# Recognition of a MoaD/ThiS family protein by a minibinder

The starting design was a 92-residue minibinder that lay with its third strand against a MoaD/ThiS family protein from Caldilinea sp. All structures and binding effects described here were predicted by computation, not measured.

Target sequence: MAPLHEVWIPPVHRDLTAGAERVQVEAATVGEIVAALERRFPGLAARLTQGDALRPGIAVAVNGVISTRGLRQRLNEPSEIHFVPAISGGSASSTSLAISGAYRMRPPASSVTTTLSTG

Starting binder: PRRLTFEEVKEGFKREMRKLLGIDPEKYLEIERVEDNMVNFIEREINPLNVSPEFIKKMRREIKRKLGVKHVFVNPEEDGELLQILVEYVPQ

In that strand, binder Val74 formed backbone hydrogen bonds with target Gly64 and Ile66, while Phe73 nestled among target Ala61, Gly64, Ile66, His82 and Val84. From the other strands, Val34, Met38, Asn40, Gln84 and Leu86 covered a nonpolar patch formed by target Val84, Pro85 and Ile87. The first strand also met target Ala102, Tyr103 and Arg104. All mutations below were made in the binder, each time on the running best.

## 1. p.Leu29Ala + p.Ile31Leu + p.Glu78Ser

This mutant was predicted to bind far worse than the starting design, which was retained. Binder Ile31 had paired its backbone with target Tyr103 and rested against Thr114, Leu29 had grazed target Met105, and Glu78 had hydrogen-bonded to target Thr68. Losing a strand-favoring isoleucine or the reach of glutamate may have mattered, but the mutant could not be placed reliably on the target.

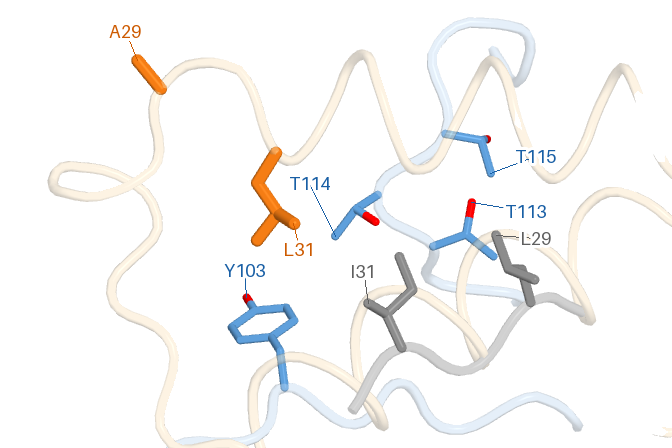
The p.Ile31Leu + p.Leu29Ala sites, laid onto the earlier pose, with old side chains gray, new ones orange and target Tyr103, Thr113, Thr114 and Thr115 blue. Only one of the repeated predictions is pictured each time, with dashes for its possible hydrogen bonds; the discussion ignores those that don't recur across predictions.

## 2. p.Lys27Glu + p.His71Asn

Predicted affinity was about the same, and neither mutation was kept. Binder loop position 27 made no lasting target contact with either charge. His71 had leaned on target Trp8 and His82, whereas Asn71, in a different pose, hydrogen-bonded to His82. The polar bond may have compensated for the lost ring packing.

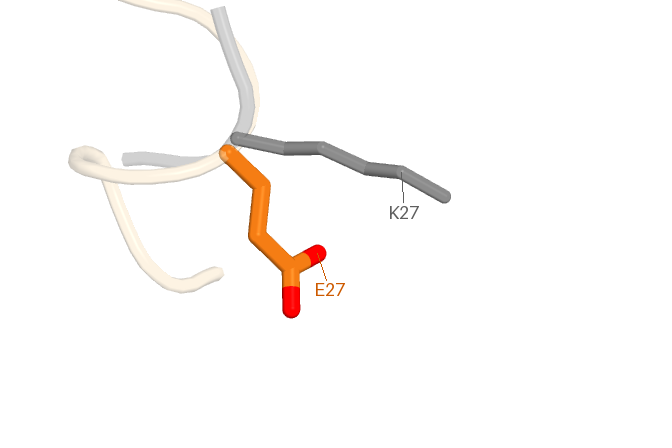
The p.Lys27Glu site, with no target residue near enough to draw.

## 3. p.Asn75Lys + p.Gln84Asp

The pair was expected to enhance affinity, and the mutant became the running best. In the third strand, Asn75 had touched only target Ile66. As the pose shifted, the longer Lys75 also lay against target Ile87 and hydrogen-bonded to its backbone. Binder position 84 stayed against Ile87. Lysine's nonpolar stem and hydrogen-bonding tip plausibly suited this surface, although neither mutation was tested alone.

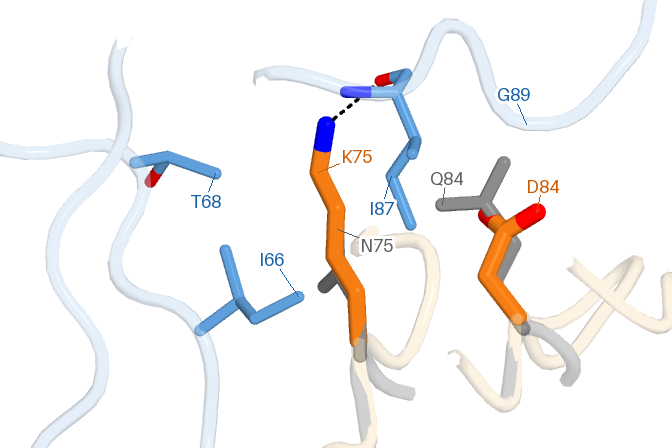
The p.Asn75Lys + p.Gln84Asp sites beside target Ile66, Thr68, Ile87 and Gly89.

## 4. p.Glu43Leu + p.His71Asn + p.Glu81Gly

This mutant scored above the running best and replaced it. Binder Asn71 again traded packing against target Trp8 and His82 for a hydrogen bond to His82. Position 43 stayed out of the interface, and loop residue Gly81 newly brushed target Met105. Removing two negative charges or loosening the loop might have favored the shifted pose, but the contacts offered no clear cause.

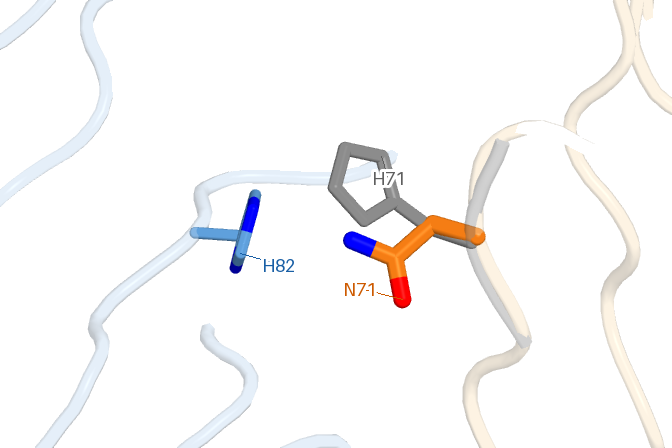
The p.His71Asn site next to target His82.

## 5. p.Glu30Lys + p.Ile42Lys + p.Asp84Gln

The mutant scored level with the running best and was set aside. Binder Lys42 gained a contact with target Gly90, and Gln84 added a hydrogen bond to the backbone of target Ser88 while remaining against Ile87. Binder Leu86, however, slipped off Ile87, perhaps offsetting those gains. Position 30, originally salt-bridged to target Arg104, now lacked a stable partner as either residue.

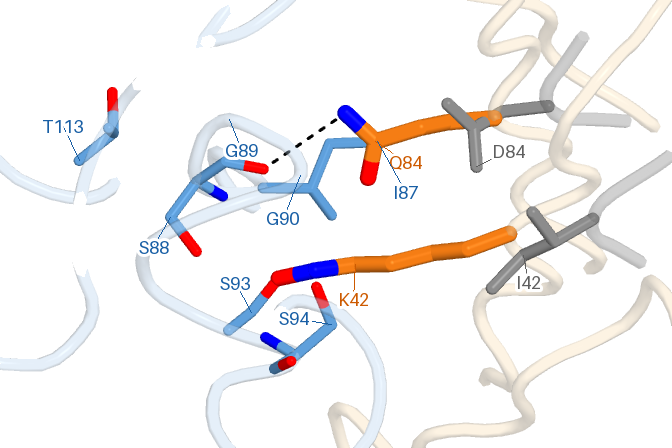
The p.Asp84Gln + p.Ile42Lys sites, with target residues including Ile87, Ser88 and Gly90.

## 6. p.Lys14Ser + p.Glu30Gln + p.Lys75Ile

Predicted affinity was much lower. Binder positions 14 and 30 remained outside the interface, and Ile75 retained lysine's contacts with target Ile66 and Ile87. The binder nevertheless shifted: Val34 moved from target Pro85 to Ile87, Asn71 lost its hydrogen bond, and Asp84 left Ile87. New contacts, including a salt bridge from binder Arg60 to target Glu80, evidently did not compensate.

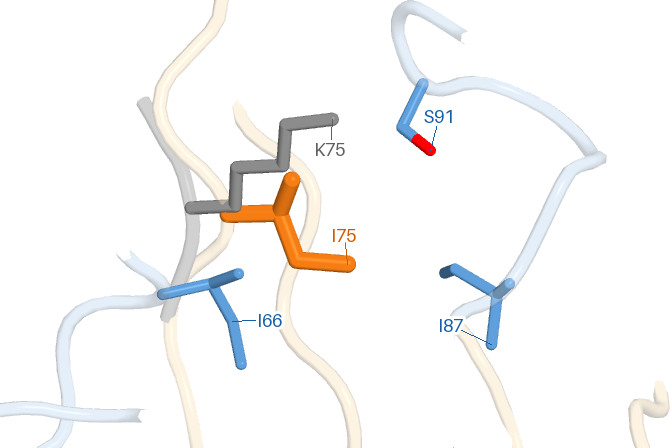
The p.Lys75Ile site near target Ile66, Ile87 and Ser91.

## 7. p.Glu77Asp + p.Gly81Glu + p.Leu86Lys

These mutations were expected to reduce affinity sharply. Binder Leu86 had spanned target Val84 and Ile87, but Lys86 reached only Ile87, and binder Val34, Asn40 and Asp84 all came away from the same patch. Positions 77 and 81 lost just faint contacts with target Gly89 and Met105. Placing a charge against nonpolar side chains seemed the likeliest cause, though it was not isolated.

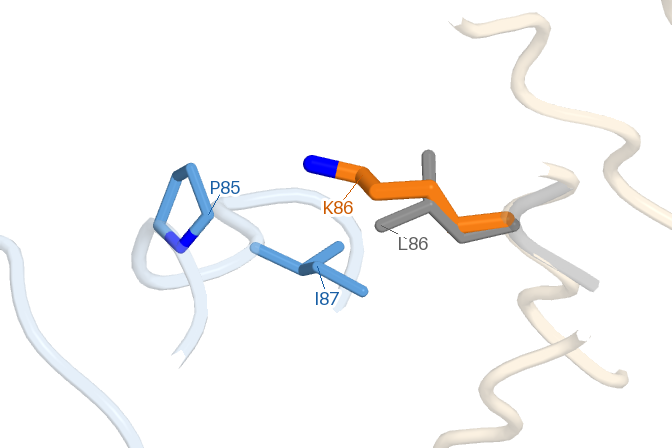
The p.Leu86Lys site beside target Pro85 and Ile87.

## 8. p.Glu32Leu + p.Glu45Trp + p.Glu77Thr

This mutant was predicted to bind about as well as the running best, which stood. Binder position 32 swapped a glancing contact with target Ser88 for one with Thr114, while positions 45 and 77 lost their slight hold on target Met105 and Gly89. Elsewhere, Asp84 gained a hydrogen bond to the target Gly89 backbone as Asn71 lost its own to target His82, possibly an even exchange.

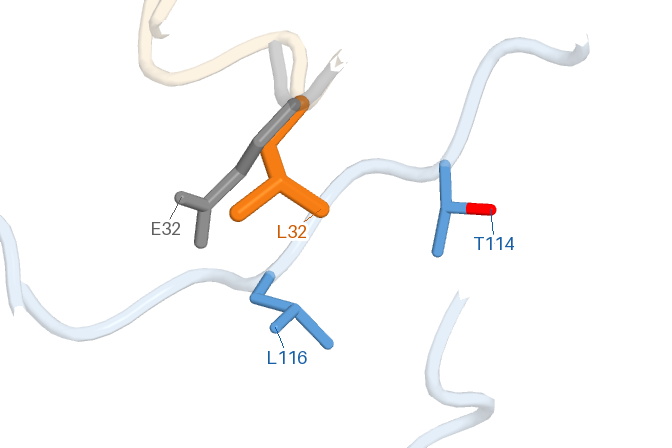
The p.Glu32Leu site near target Thr114 and Leu116.

## 9. p.Glu35Leu + p.Asn71His + p.Val74Ile

The combination was far inferior by the score, and no dependable binding mode emerged. Binder Glu35 had rested on target Pro85, Asn71 had bonded to target His82, and Val74 had paired with the backbone of target Gly64 and Ile66. Since earlier designs had accommodated His71, suspicion fell more on the other two mutations. Extra bulk at position 74 might have disturbed the backbone pairing.

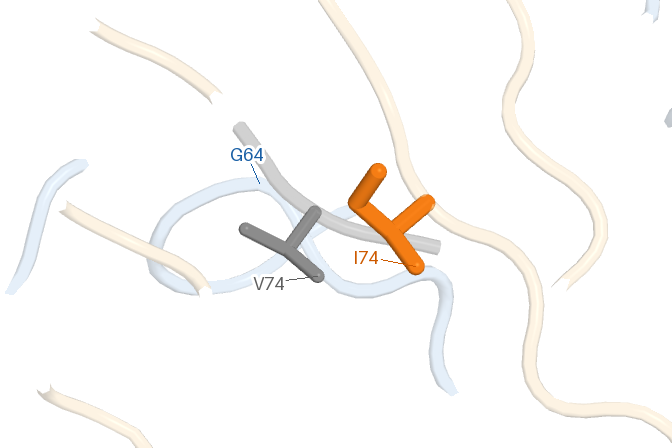
The p.Val74Ile site with target Gly64.

## 10. p.Glu30Lys + p.Glu45Pro + p.Lys75Glu

The mutant scored far below the running best. Binder Glu75 held on to target Ile66 but lost Ile87; unlike lysine, its carboxylate could not donate a hydrogen bond to a backbone carbonyl. Lys30 stayed clear of the target and had been tolerated in mutant 5. Pro45 gave up only a marginal contact with target Met105, though it might also have constrained its loop.

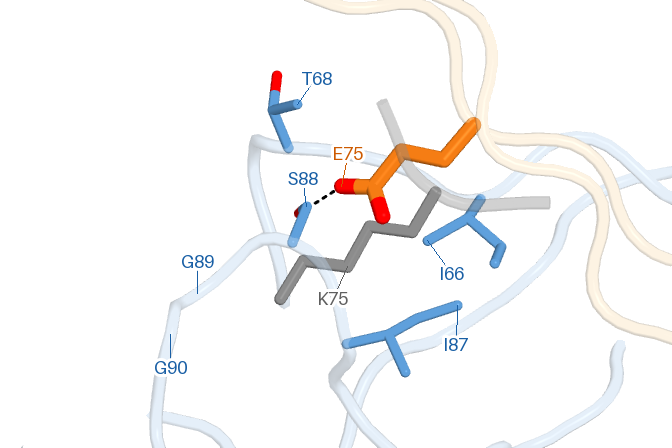
The p.Lys75Glu site among target Ile66, Thr68 and Ile87 through Gly90.

## 11. p.Glu30Lys + p.Arg44Leu + p.Lys75Tyr

Much weaker binding was predicted. Binder Tyr75 lay against target Ile66 and Ile87 and even hydrogen-bonded to the Ile87 backbone. Leu44 removed a positive charge from beside target Arg104, and position 30 remained unengaged. In the shifted pose, binder Pro76 met Ile66 while Leu86 lost Ile87. The bulky ring may have displaced the sheet, but these contacts explained the size of the drop poorly.

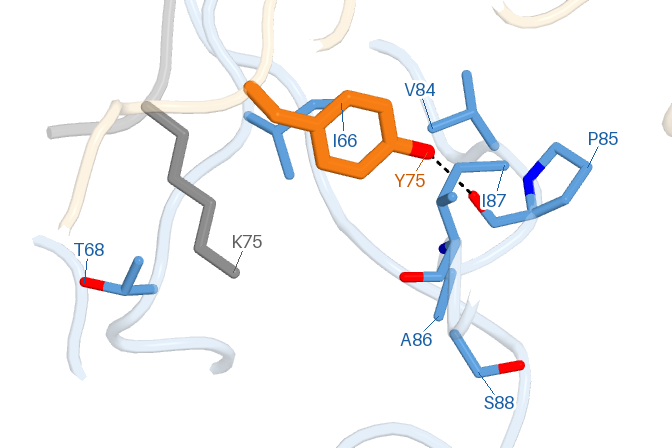
The p.Lys75Tyr site with target Ile66, Thr68 and Val84 through Ser88.

## 12. p.Glu45Tyr + p.Val72His + p.Lys75Leu

Predicted affinity fell steeply. Binder Leu75 still touched target Ile66 and Ile87, and His72 skimmed target Gly64 as valine had. Position 45 lost its faint contact with target Met105, and Asn71 its bond to target His82. Together with mutant 6, this suggested that nonpolar packing at position 75 could not substitute for lysine's charged tip, although companion mutations clouded both cases.

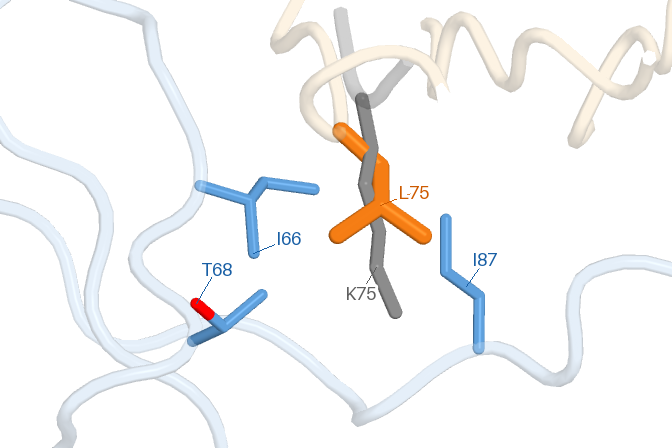
The p.Lys75Leu site beside target Ile66, Thr68 and Ile87.

## 13. p.Glu30Leu + p.Asn71Arg

The pair was expected to leave affinity essentially unchanged and was not carried forward. Binder Leu30 found target Leu97, where glutamate had had no partner. Arg71 combined the roles of histidine and asparagine, lying along target Trp8 and His82 while hydrogen-bonding to His82. Why the added contacts brought no benefit was unclear.

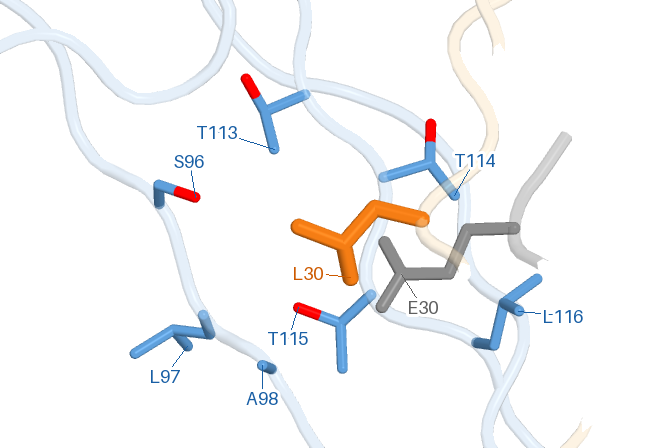
The p.Glu30Leu site, with target Ser96 through Ala98 and Thr113 through Leu116.

## 14. p.Glu26His + p.Glu77Asp

This mutant was comparable by the score, so the running best remained. Binder loop position 26 had no persistent contact before or after, and the shorter Asp77 lost only a light touch on target Gly89. Its tolerance here made Asp77 a less likely cause of the decline in mutant 7.

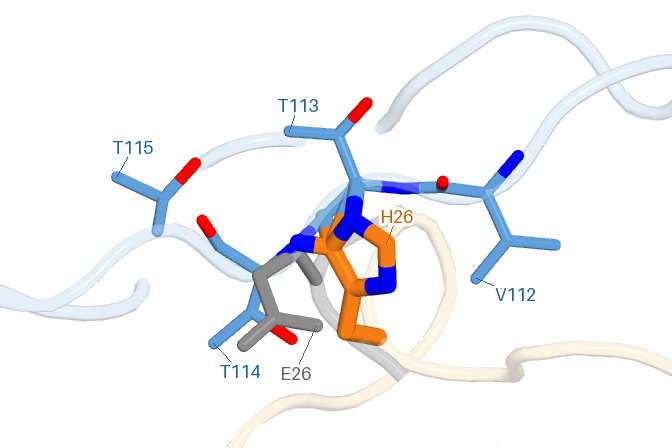
The p.Glu26His site near target Val112 through Thr115.

## 15. p.Glu32Ser + p.Lys75Tyr + p.Glu77Tyr

The mutant was predicted to bind far worse. Binder positions 32 and 77 shed marginal contacts with target Ser88 and Gly89, while Tyr75 stayed against target Ile66 and Ile87. As in mutant 11, binder Pro76 moved onto Ile66. Meanwhile Asn71 lost its bond to target His82, and Asp84 and Leu86 left target Ile87 and Val84, respectively. Both tyrosine mutants thus loosened the fourth strand's contacts, hinting at a poor fit for the ring.

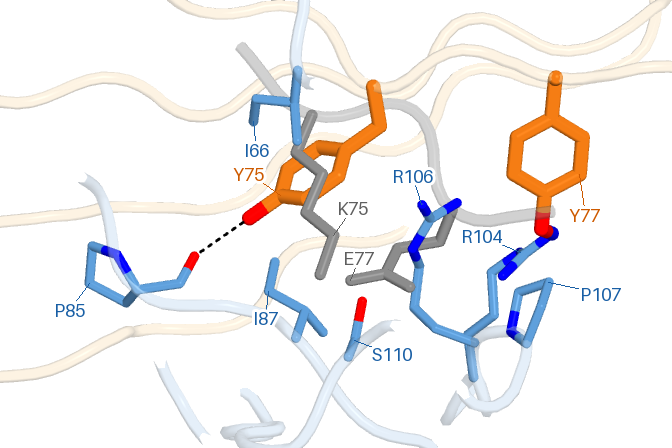
The p.Lys75Tyr + p.Glu77Tyr sites, with target residues including Ile66, Pro85, Ile87 and Arg104.

## 16. p.Val9Leu + p.Leu49Asp + p.Pro76Val

Predicted affinity was higher, and this mutant became the running best. None of the three binder positions contacted the target steadily before or after, so direct contacts did not explain the gain. Valine suits a strand better than proline and may have steadied the segment beside Lys75 as the pose shifted. Leu9 in the first helix or Asp49 in a loop could also have contributed.

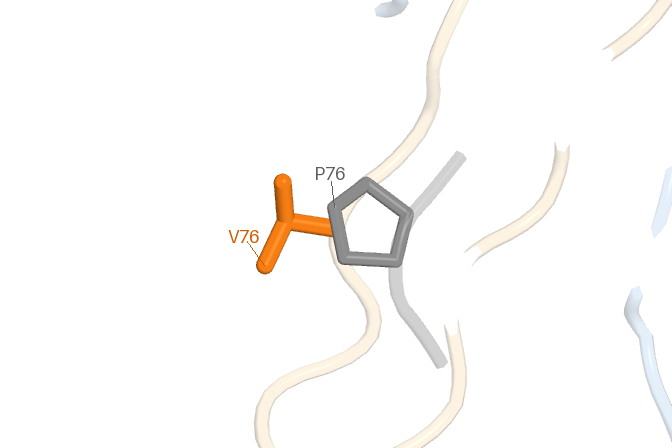
The p.Pro76Val site, with no target residue close enough to show.

## 17. p.Phe6Leu + p.Glu35Tyr

The mutant scored about the same as the running best and was not adopted. Binder position 6, in the first helix, stayed out of the interface. Tyr35 rested on target Pro85 as glutamate had, and binder Leu86 gained a contact with that proline. An aromatic ring can pack well against proline, but no net advantage appeared here.

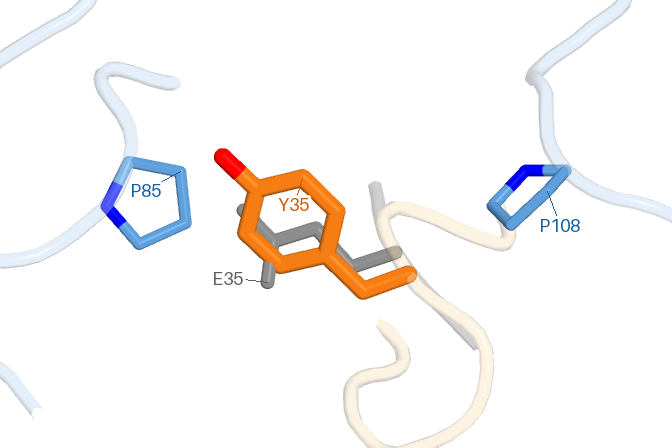
The p.Glu35Tyr site beside target Pro85 and Pro108.

## What the predictions favored

The best design overall was mutant 16, carrying p.Val9Leu + p.Glu43Leu + p.Leu49Asp + p.His71Asn + p.Asn75Lys + p.Pro76Val + p.Glu81Gly + p.Gln84Asp. It was predicted to bind far better than the start, with a confidently modelled interface.

Final binder: PRRLTFEELKEGFKREMRKLLGIDPEKYLEIERVEDNMVNFILREINPDNVSPEFIKKMRREIKRKLGVKNVFVKVEEDGGLLDILVEYVPQ

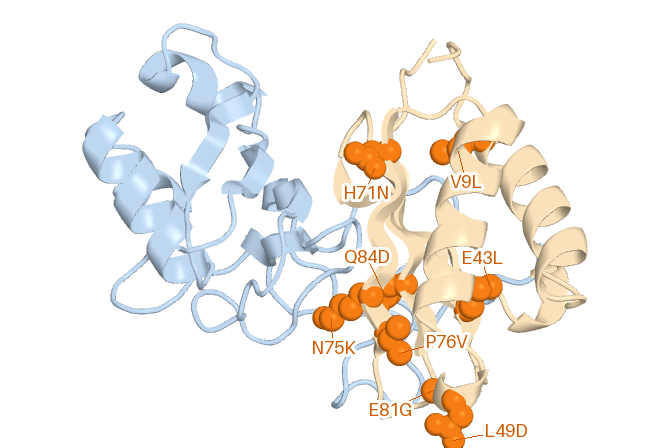
The whole final complex, with the target pale blue, the binder pale orange and side chains that differ from the start as orange spheres.

The predictions favored a binder strand paired through Val74 with the backbone of target Gly64 and Ile66, beside a broadly packed aromatic Phe73. Binder Arg60 added a hydrogen bond to the target Asn63 backbone, though neither it nor Phe73 was ever varied. Lysine was preferred at position 75, where it finally lay on target Ile66 and bonded to the Ile87 backbone. Position 71 accepted histidine, asparagine or arginine against target His82.

The target's Val84, Pro85 and Ile87 patch suited nonpolar cover from binder Val34, Met38 and Leu86, bordered by polar Glu35, Asn40 and Asp84. Binder Glu77 and Asp84 hydrogen-bonded to the backbone of target Gly89, against which binder Ile42 and Leu82 also settled, although positions 42, 77 and 84 tolerated other polar residues.

The predictions argued against replacing Lys75, since every mutant bearing isoleucine, leucine, glutamate or tyrosine there scored far lower. More tentatively, they disfavored lysine at position 86 and added bulk at position 74. Because every mutant combined several mutations, each of these preferences remained an inference.